# Tuning an antibody Fv against a bacterial glutaredoxin

The target, a glutaredoxin family protein from Corynebacterium striatum: MSRRVIELMVRTTCGSCKRVREQITPVVEAAGAEFNVRNVDEDQELAMEYGDRVPVVVIDGEEFSCWEVDDDELAAELAS

The starting antibody Fv: VH: QITLKESGPTLVKPTQTLTLTCTFSGFPGDTDKIWLSWIRQPPGKALEWLASILNPRMKFYNPSLKSRLTVTKDTSKNQVVLTMTNMDPVDTATYYCARLEKGAFAYWGQGTLVTVSS VL: DIQMTQSPSSLSTSVGDRVTITCRASQDIDGDLAWYQQKPGKAPKLLIYDATSLQSGVASRFSGSGSGTDFTFTISSLQPEDVATYFCQQSYEIPLTFGQGTKLEIK

The predicted pose of the binder on its target:
């Protein structure tokens, strides 16, 4: 069984990151996916890759969206 | 050295389509991963954000202007292009290209004044 | 859309004075606020990001504070070169929006 893994890249001081986390949590839970919030300030490699662009949604290692997330598009991606 | 430069017509007539090009250079790393934005400022008025683009699948428009705006990015040419349809004298403004980073704009072009009149 | 309201709209004061400008958001934006300086005929210059963080290369007399809806920008001791218009900007959600500006002059 393939279980989808979603990572939300955030910074410690990021209001929009909190907004996106609250927005997408119910969508991810309804999809039964694994949801990991990653603070890029705690990981040098993540900070280099994502730190200037948080919030970033990554699904199974592939960047899905950043800054804004459409709930219907996210739900559809997780169902595929 | 990081640079952004706007180019395009400085005078357009009402109803015409405006096309502006931002040429960017000197950014370290992968330019496919930098947000580039268009922001305008009518004379004596507040700045207004128009659009931001990271790549063809990831771009955002000001909802109040979305039907009139198209933004594209060609990293092989180091260019971002803004198209704005049905120009009107109220659209007279200085148009800026800027890089969005951590929610703020640290790098700006010099701006180009676009006047819309008959 | 989040409206950003600055106060005052203009300010005239003396070199060496402490300057305070406020910005109020129409809804909670956490700390997603930036401050800019703009001189006539020039692009804006970023001074403060994340409400309180000083941009690299910016003088330490500039500072920012606040969170939620009420934010303050301060120049601890006004210098002649600080004559400009100052704007706040939120990045909490799209569309990104700017305050109307505060024009700062020297008496």
């Amino acid at each position: 069984m393939s279980r989808r893994v979603i990572e939300l890249m955030v910074r410690t001081t990021c209001g929009s990151c909190k907004r996106v986390r609250e927005q997408i949590t119910p969508v991810v839970e309804a999809a039964g996916a694994e949801f990991n919030v990653r603070n890029v300030d705690e990981d040098q490699e993540l900070a280099m890759e994502y730190g200037d662009r948080v919030p970033v949604v990554v699904i199974d290692g592939e960047e899905f969206s950043c800054w804004e997330v459409d709930d219907d598009e996210l739900a559809a991606e997780l169902a595929s | 050295q990081i640079t952004l430069k706007e180019s395009g017509p400085t005078l357009v007539k009402p109803t015409q389509t405006l096309t502006l090009t931002c040429t960017f250079s000197g950014f370290p790393g992968d330019t496919d991963k930098i947000w580039l934005s268009w922001i305008r400022q009518p004379p004596g008025k507040a700045l207004e954000w128009l659009a931001s683009i990271l790549n063809p699948r990831m771009k955002f428009y000001n909802p109040s202007l979305k039907s009139r705006l198209t933004v594209t990015k060609d990293t092989s040419k180091n260019q971002v292009v803004l198209t704005m349809t049905n120009m009107d004298p109220v659209d007279t403004a200085t148009y800026y290209c800027a890089r969005l980073e951590k929610g703020a704009f640290a790098y700006w072009g010099q701006g180009t004044l676009v006047t819309v009149s008959s | 859309d989040i409206q950003m309201t600055q106060s005052p709209s203009s300010l005239s004061t003396s070199v060496g004075d402490r300057v305070t400008i406020t910005c109020r958001a129409s809804q909670d934006i956490d700390g997603d606020l930036a401050w800019y300086q703009q001189k006539p005929g020039k692009a804006p210059k970023l001074l403060i990001y994340d409400a309180t963080s000083l941009q690299s290369g910016v003088a330490s007399r500039f500072s920012g504070s606040g969170s939620g809806t009420d934010f303050t920008f301060t120049i601890s001791s006004l210098q002649p070169e600080d004559v400009a218009t100052y704007f706040c900007q939120q990045s909490y959600e799209i569309p990104l929006t700017f305050g109307q500006g505060t024009k700062l002059e020297i008496k």

The site includes a helical stretch from Gly15 to Arg19, a charged patch of Glu49, Asp52 and Arg53, and a strand leading into a loop that carries Trp67 and Glu68. Antibody residues are marked H: for heavy chain or L: for light chain, and target residues have no prefix. Numbering is sequential along each chain.

Structures and binding changes are all computational predictions, with no measurement to confirm them. Each round mutates the parent sequence, the best design so far, and is compared with it.

## The light chain at the helix

Round 1. L:Tyr92 rests against Gly15 and Arg19, and its backbone hydrogen-bonds to Arg19. What does L:Tyr92Trp do?

Result: Predicted affinity falls sharply. No reliable bound arrangement emerges, so the idea that the larger ring crowds the helix is only a guess.

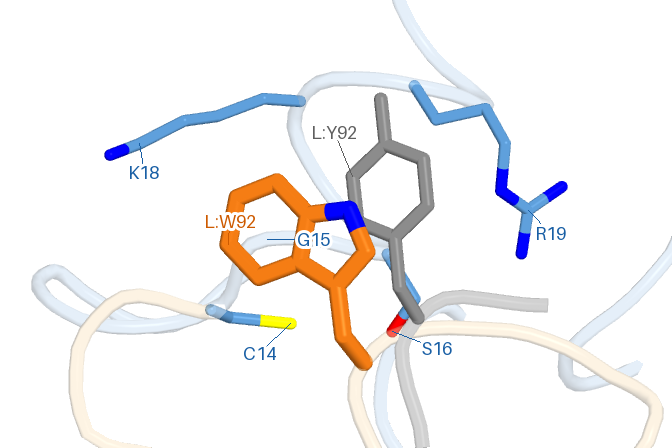
L:Tyr92Trp near Gly15, Ser16 and Arg19, with the old side chain gray, the new one orange and target residues blue. In every panel, a dashed line is a polar contact in that particular model; a bond that most other predictions lack is treated as absent in the text.

Round 2. L:Asp32 lies against Gly15 and hydrogen-bonds to the backbone of Gly15 and Ser16. How does L:Asp32Ser fare?

Result: Predicted binding is greatly reduced, and the complex cannot be modelled with confidence. Backbone NH groups at the start of a helix often favor a nearby negative charge, which serine cannot supply.

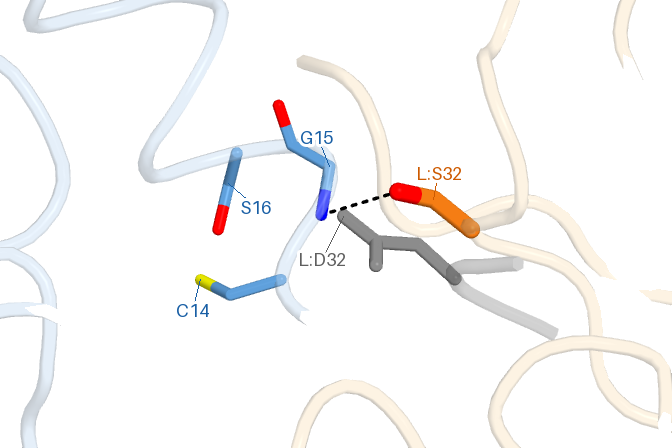
L:Asp32Ser beside Cys14, Gly15 and Ser16.

## The charged patch and the Trp67 loop

Round 3. H:Lys33 forms a salt bridge with Glu49. What happens with the neutral side chain of H:Lys33Gln?

Result: The modelled interaction gets weaker. Glutamine hydrogen-bonds to Arg53 instead, which apparently does not repay the lost charge pair.

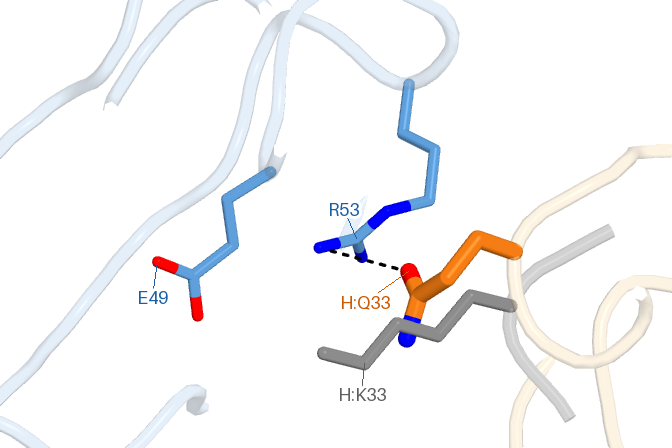
H:Lys33Gln with Glu49 and Arg53.

Round 4. H:Ser52 only grazes Trp67, while L:Ile94 sits against Trp67 and Glu68. What comes of making both aromatic with H:Ser52Phe/L:Ile94Tyr?

Result: The pair is predicted to weaken binding. Phenylalanine now presses on Trp67, but tyrosine keeps only the Glu68 contact. Either ring could be responsible.

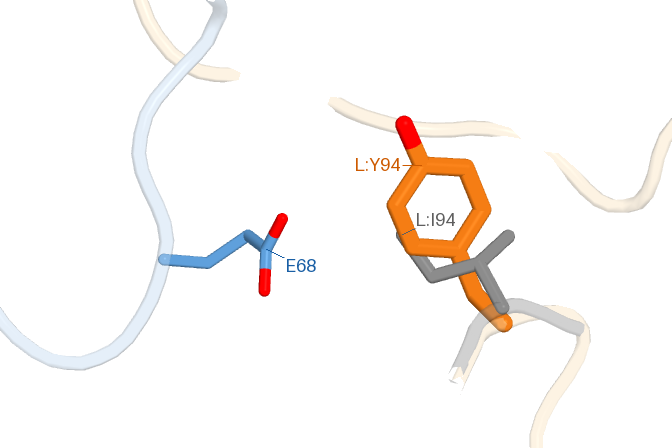
L:Ile94Tyr near Glu68, with the old binder overlaid on the new pose.

Round 5. H:Lys33 pairs with Glu49, and H:Met58 lies across Ser65 and Cys66. What is the effect of H:Lys33Arg/H:Met58Asn?

Result: Predicted binding is essentially unchanged, and the parent sequence stays. Arginine preserves the salt bridge, while asparagine touches only Cys66. Elsewhere, L:Asp50 gains a hydrogen bond to Thr13 and H:Lys102 loses its backbone hydrogen bond with Asp52, so gains and losses may cancel.

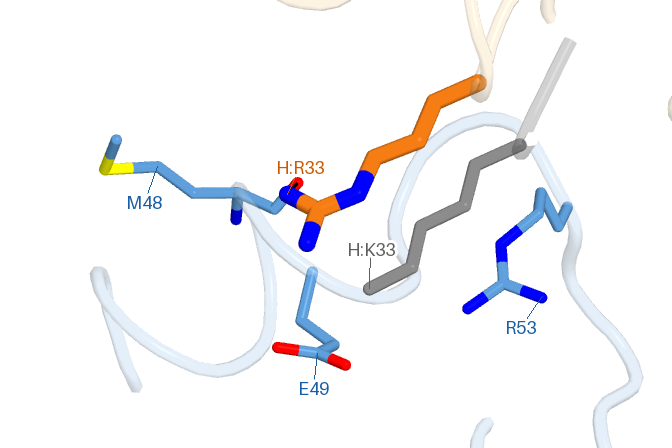
H:Lys33Arg with Met48, Glu49 and Arg53.

## The first CDR of each chain

Round 6. L:Asp32 bonds to the backbone of Gly15 and Ser16. What about L:Asp32Asn, with a similar shape and no charge?

Result: The modelled interaction gets much weaker, with no dependable placement of the antibody. Such a large effect from a near match in shape suggests that the carboxylate itself matters.

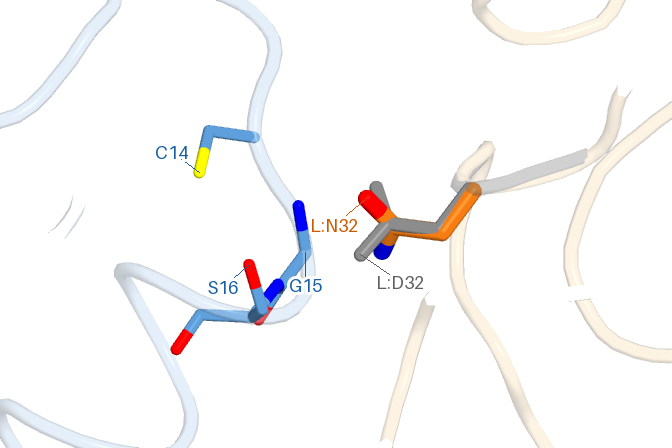
L:Asp32Asn near Cys14, Gly15 and Ser16, with the variant overlaid on the earlier pose.

Round 7. H:Lys33 reaches Glu49, and L:Asp32 meets the start of the helix. How does H:Lys33Gly/L:Asp32Phe compare?

Result: Predicted affinity falls steeply, and the bound geometry is uncertain. Neither new residue can make its predecessor's polar side-chain contacts, though the cost cannot be divided between them.

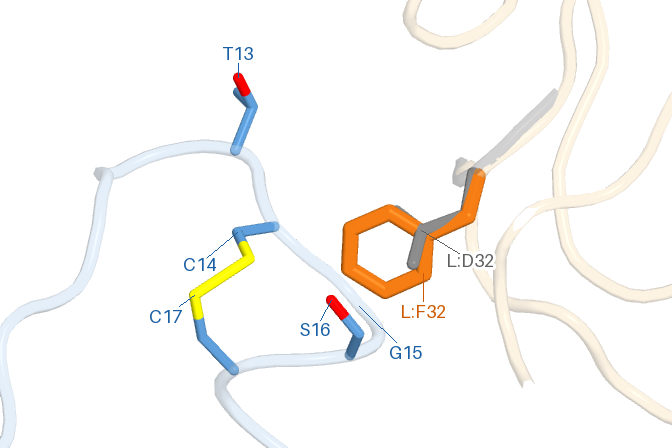
L:Asp32Phe beside Thr13 through Cys17, with the variant overlaid on the earlier pose.

## Around Trp67

Round 8. H:Ser52 makes only glancing contact with Trp67. What does the longer side chain of H:Ser52Arg bring?

Result: Predicted binding is reduced, although arginine does settle against Trp67. As in round 4, a bulky residue here adds contact without an overall gain, perhaps because space is tight.

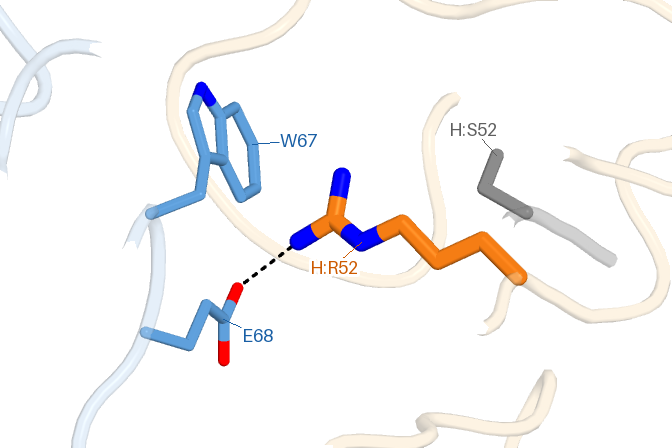
H:Ser52Arg with Trp67 and Glu68.

Round 9. H:Trp35 contacts Arg53, Cys66 and Trp67, while L:Glu93 just brushes Arg19 and Glu68. What follows from H:Trp35Ile/L:Glu93Ser?

Result: Predicted affinity rises, and this becomes the parent sequence. Isoleucine keeps Arg53 and Trp67 but gives up Cys66, L:Ser93 remains peripheral, and H:Ser52 now rests against Trp67. Less bulk may let Trp67 seat better, or removing the glutamate may ease repulsion from Glu68. Neither mutation is tested alone.

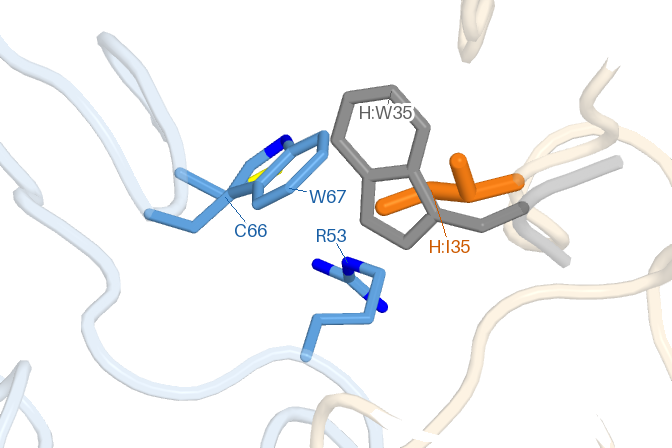
H:Trp35Ile with Arg53, Cys66 and Trp67.

Round 10. In the new parent sequence, H:Phe60 leans on Cys66 and Trp67, and L:Ser91 scarcely reaches Ser16. What does H:Phe60Asp/L:Ser91His do?

Result: The modelled interaction gets weaker. Aspartate hardly meets Cys66 or Trp67, and histidine only skims Ser16 and Trp67. H:Met58 picks up a contact with Phe64. Lost aromatic packing is a plausible cause, though histidine may contribute.

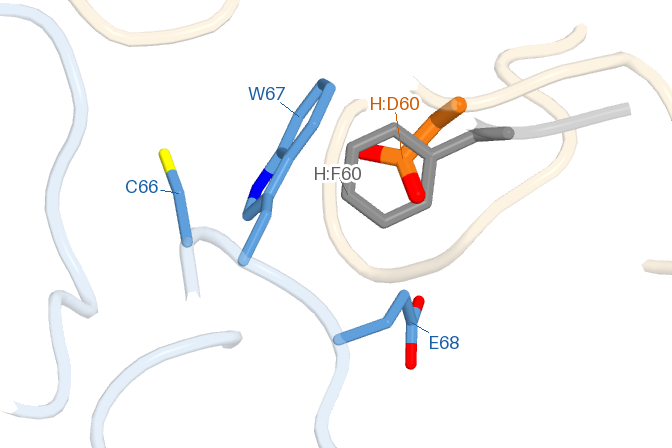
H:Phe60Asp with Cys66, Trp67 and Glu68.

Round 11. L:Leu96 now has only marginal contact with Trp67. How does L:Leu96Arg fare?

Result: Predicted affinity falls. Arginine makes fuller contact with Trp67, but the backbone hydrogen bond between H:Lys102 and Asp52 disappears. Placing a charge in these nonpolar surroundings may cost more than the contact returns.

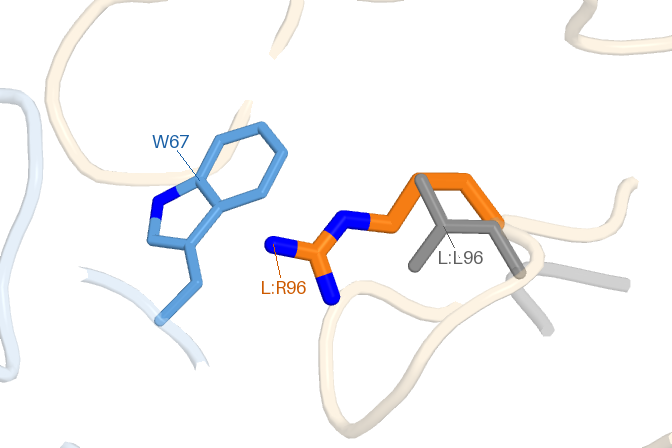
L:Leu96Arg beside Trp67.

## The helix and the flanking arginines

Round 12. L:Asp32 bonds to the helix backbone, and L:Ser93 lightly touches Arg19 and Glu68. What happens with L:Asp32Tyr/L:Ser93Tyr?

Result: The pair is predicted to weaken binding severely, leaving no trustworthy complex to inspect. Loss of the aspartate would fit earlier rounds, but the second tyrosine's role is unknown.

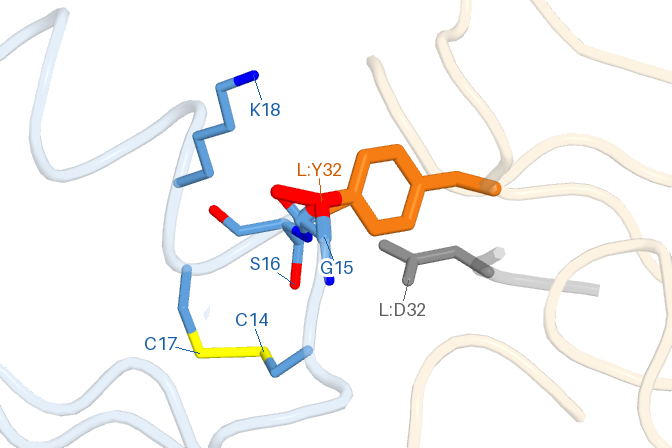
L:Asp32Tyr beside Cys14 through Lys18.

Round 13. H:Leu54 lies against Arg53, while L:Asp32 engages Gly15 and Ser16. What is the effect of H:Leu54Trp/L:Asp32Ser?

Result: Predicted binding is reduced. Tryptophan spreads across Arg53, Glu63 and Cys66. Serine keeps the hydrogen bonds to the helix backbone but loses the packing against Gly15, and the salt bridge from L:Asp30 to Lys18 breaks. The drop is milder than in round 2, so tryptophan may compensate, although the parent sequence also differs.

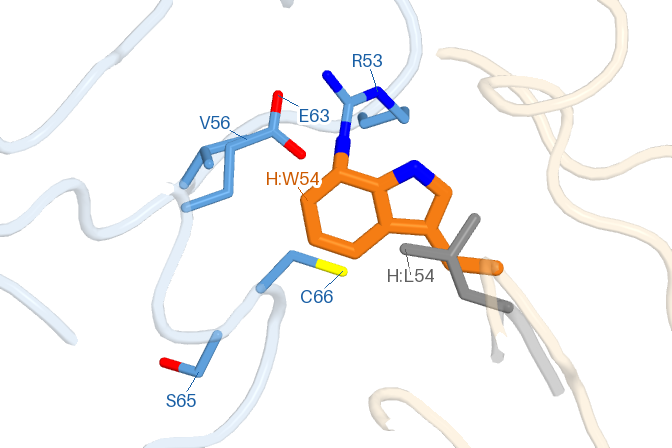
H:Leu54Trp with Arg53, Glu63 and Cys66.

Round 14. With L:Asp32 bonded to Gly15 and Ser16, and L:Ser93 at the fringe of Arg19 and Glu68, what comes of L:Asp32Thr/L:Ser93Arg?

Result: The modelled interaction gets far weaker. Threonine touches Gly15 without the backbone hydrogen bonds, the new arginine presses a like charge against Arg19, and L:Asp30 again loses its salt bridge to Lys18. Each could contribute.

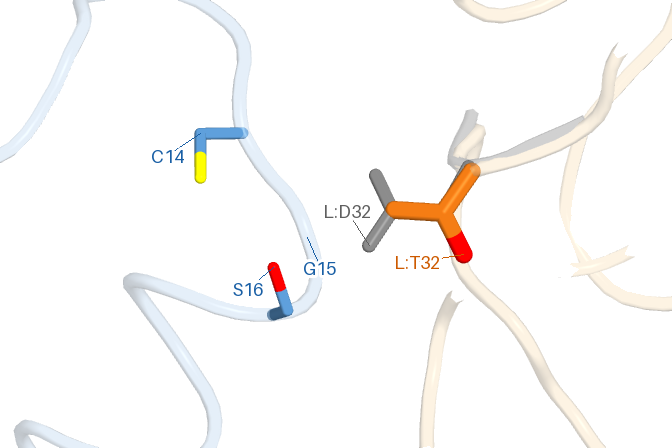
L:Asp32Thr beside Cys14, Gly15 and Ser16.

## CDR-H3 beside Trp67

Round 15. H:Leu100 sits against Trp67. What does shortening it with H:Leu100Val do?

Result: Predicted binding is improved, and the mutation is kept. Valine still contacts Trp67, H:Lys33 gains a backbone hydrogen bond to Arg53, and H:Lys102 loses its backbone hydrogen bond with Asp52. The smaller side chain may let the heavy chain settle better, but this exchange of contacts does not clearly explain the gain.

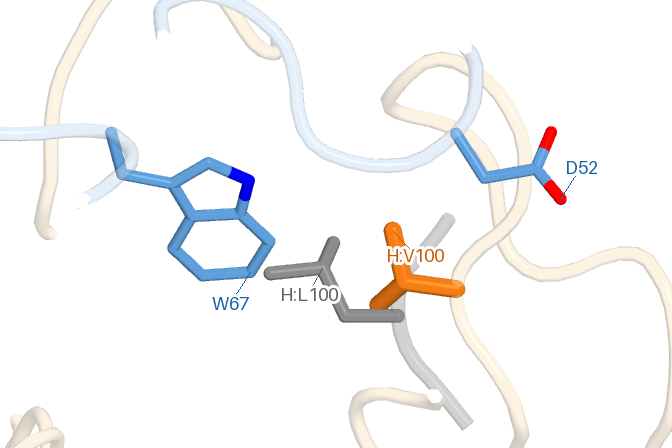
H:Leu100Val with Asp52 and Trp67.

## The whole interface

The best design carries H:Trp35Ile/H:Leu100Val/L:Glu93Ser, and its predicted binding is greatly improved over the start.

Its sequence: VH: QITLKESGPTLVKPTQTLTLTCTFSGFPGDTDKIILSWIRQPPGKALEWLASILNPRMKFYNPSLKSRLTVTKDTSKNQVVLTMTNMDPVDTATYYCARVEKGAFAYWGQGTLVTVSS VL: DIQMTQSPSSLSTSVGDRVTITCRASQDIDGDLAWYQQKPGKAPKLLIYDATSLQSGVASRFSGSGSGTDFTFTISSLQPEDVATYFCQQSYSIPLTFGQGTKLEIK

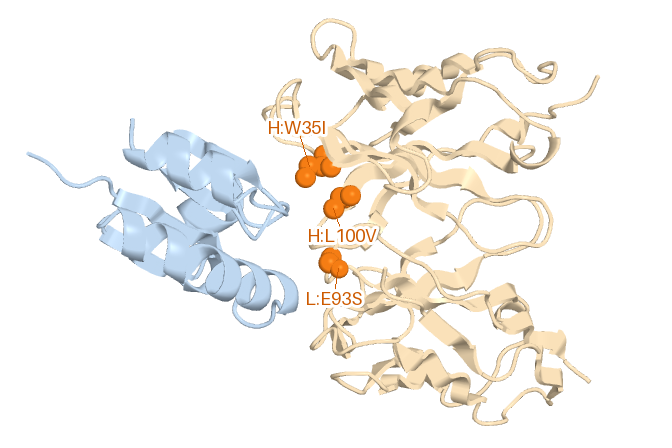
The final complex, with the target pale blue, the binder pale orange and side chains that differ from the start as orange spheres.

At the helix, the predictions favor L:Asp32, a short, negatively charged side chain facing the backbone of Gly15 and Ser16. Every variant that replaces it fares worse. They also prefer tyrosine to tryptophan at L:92.

Around Trp67, they favor mostly nonpolar side chains of moderate size: H:Ile35, H:Val100, L:Ile94 and L:Leu96, alongside the ring of H:Phe60 and the small H:Ser52. Arginine at H:52 or L:96 adds contact yet lowers predicted affinity.

The favored design also pairs opposite charges: H:Lys33 with Glu49, H:Arg99 with Asp52, L:Asp30 with Lys18 and L:Asp50 with Arg11. Only the first is probed directly, and there arginine appears tolerated. The predictions argue against neutralizing H:33, replacing L:Asp32 or pushing long, charged side chains against Trp67.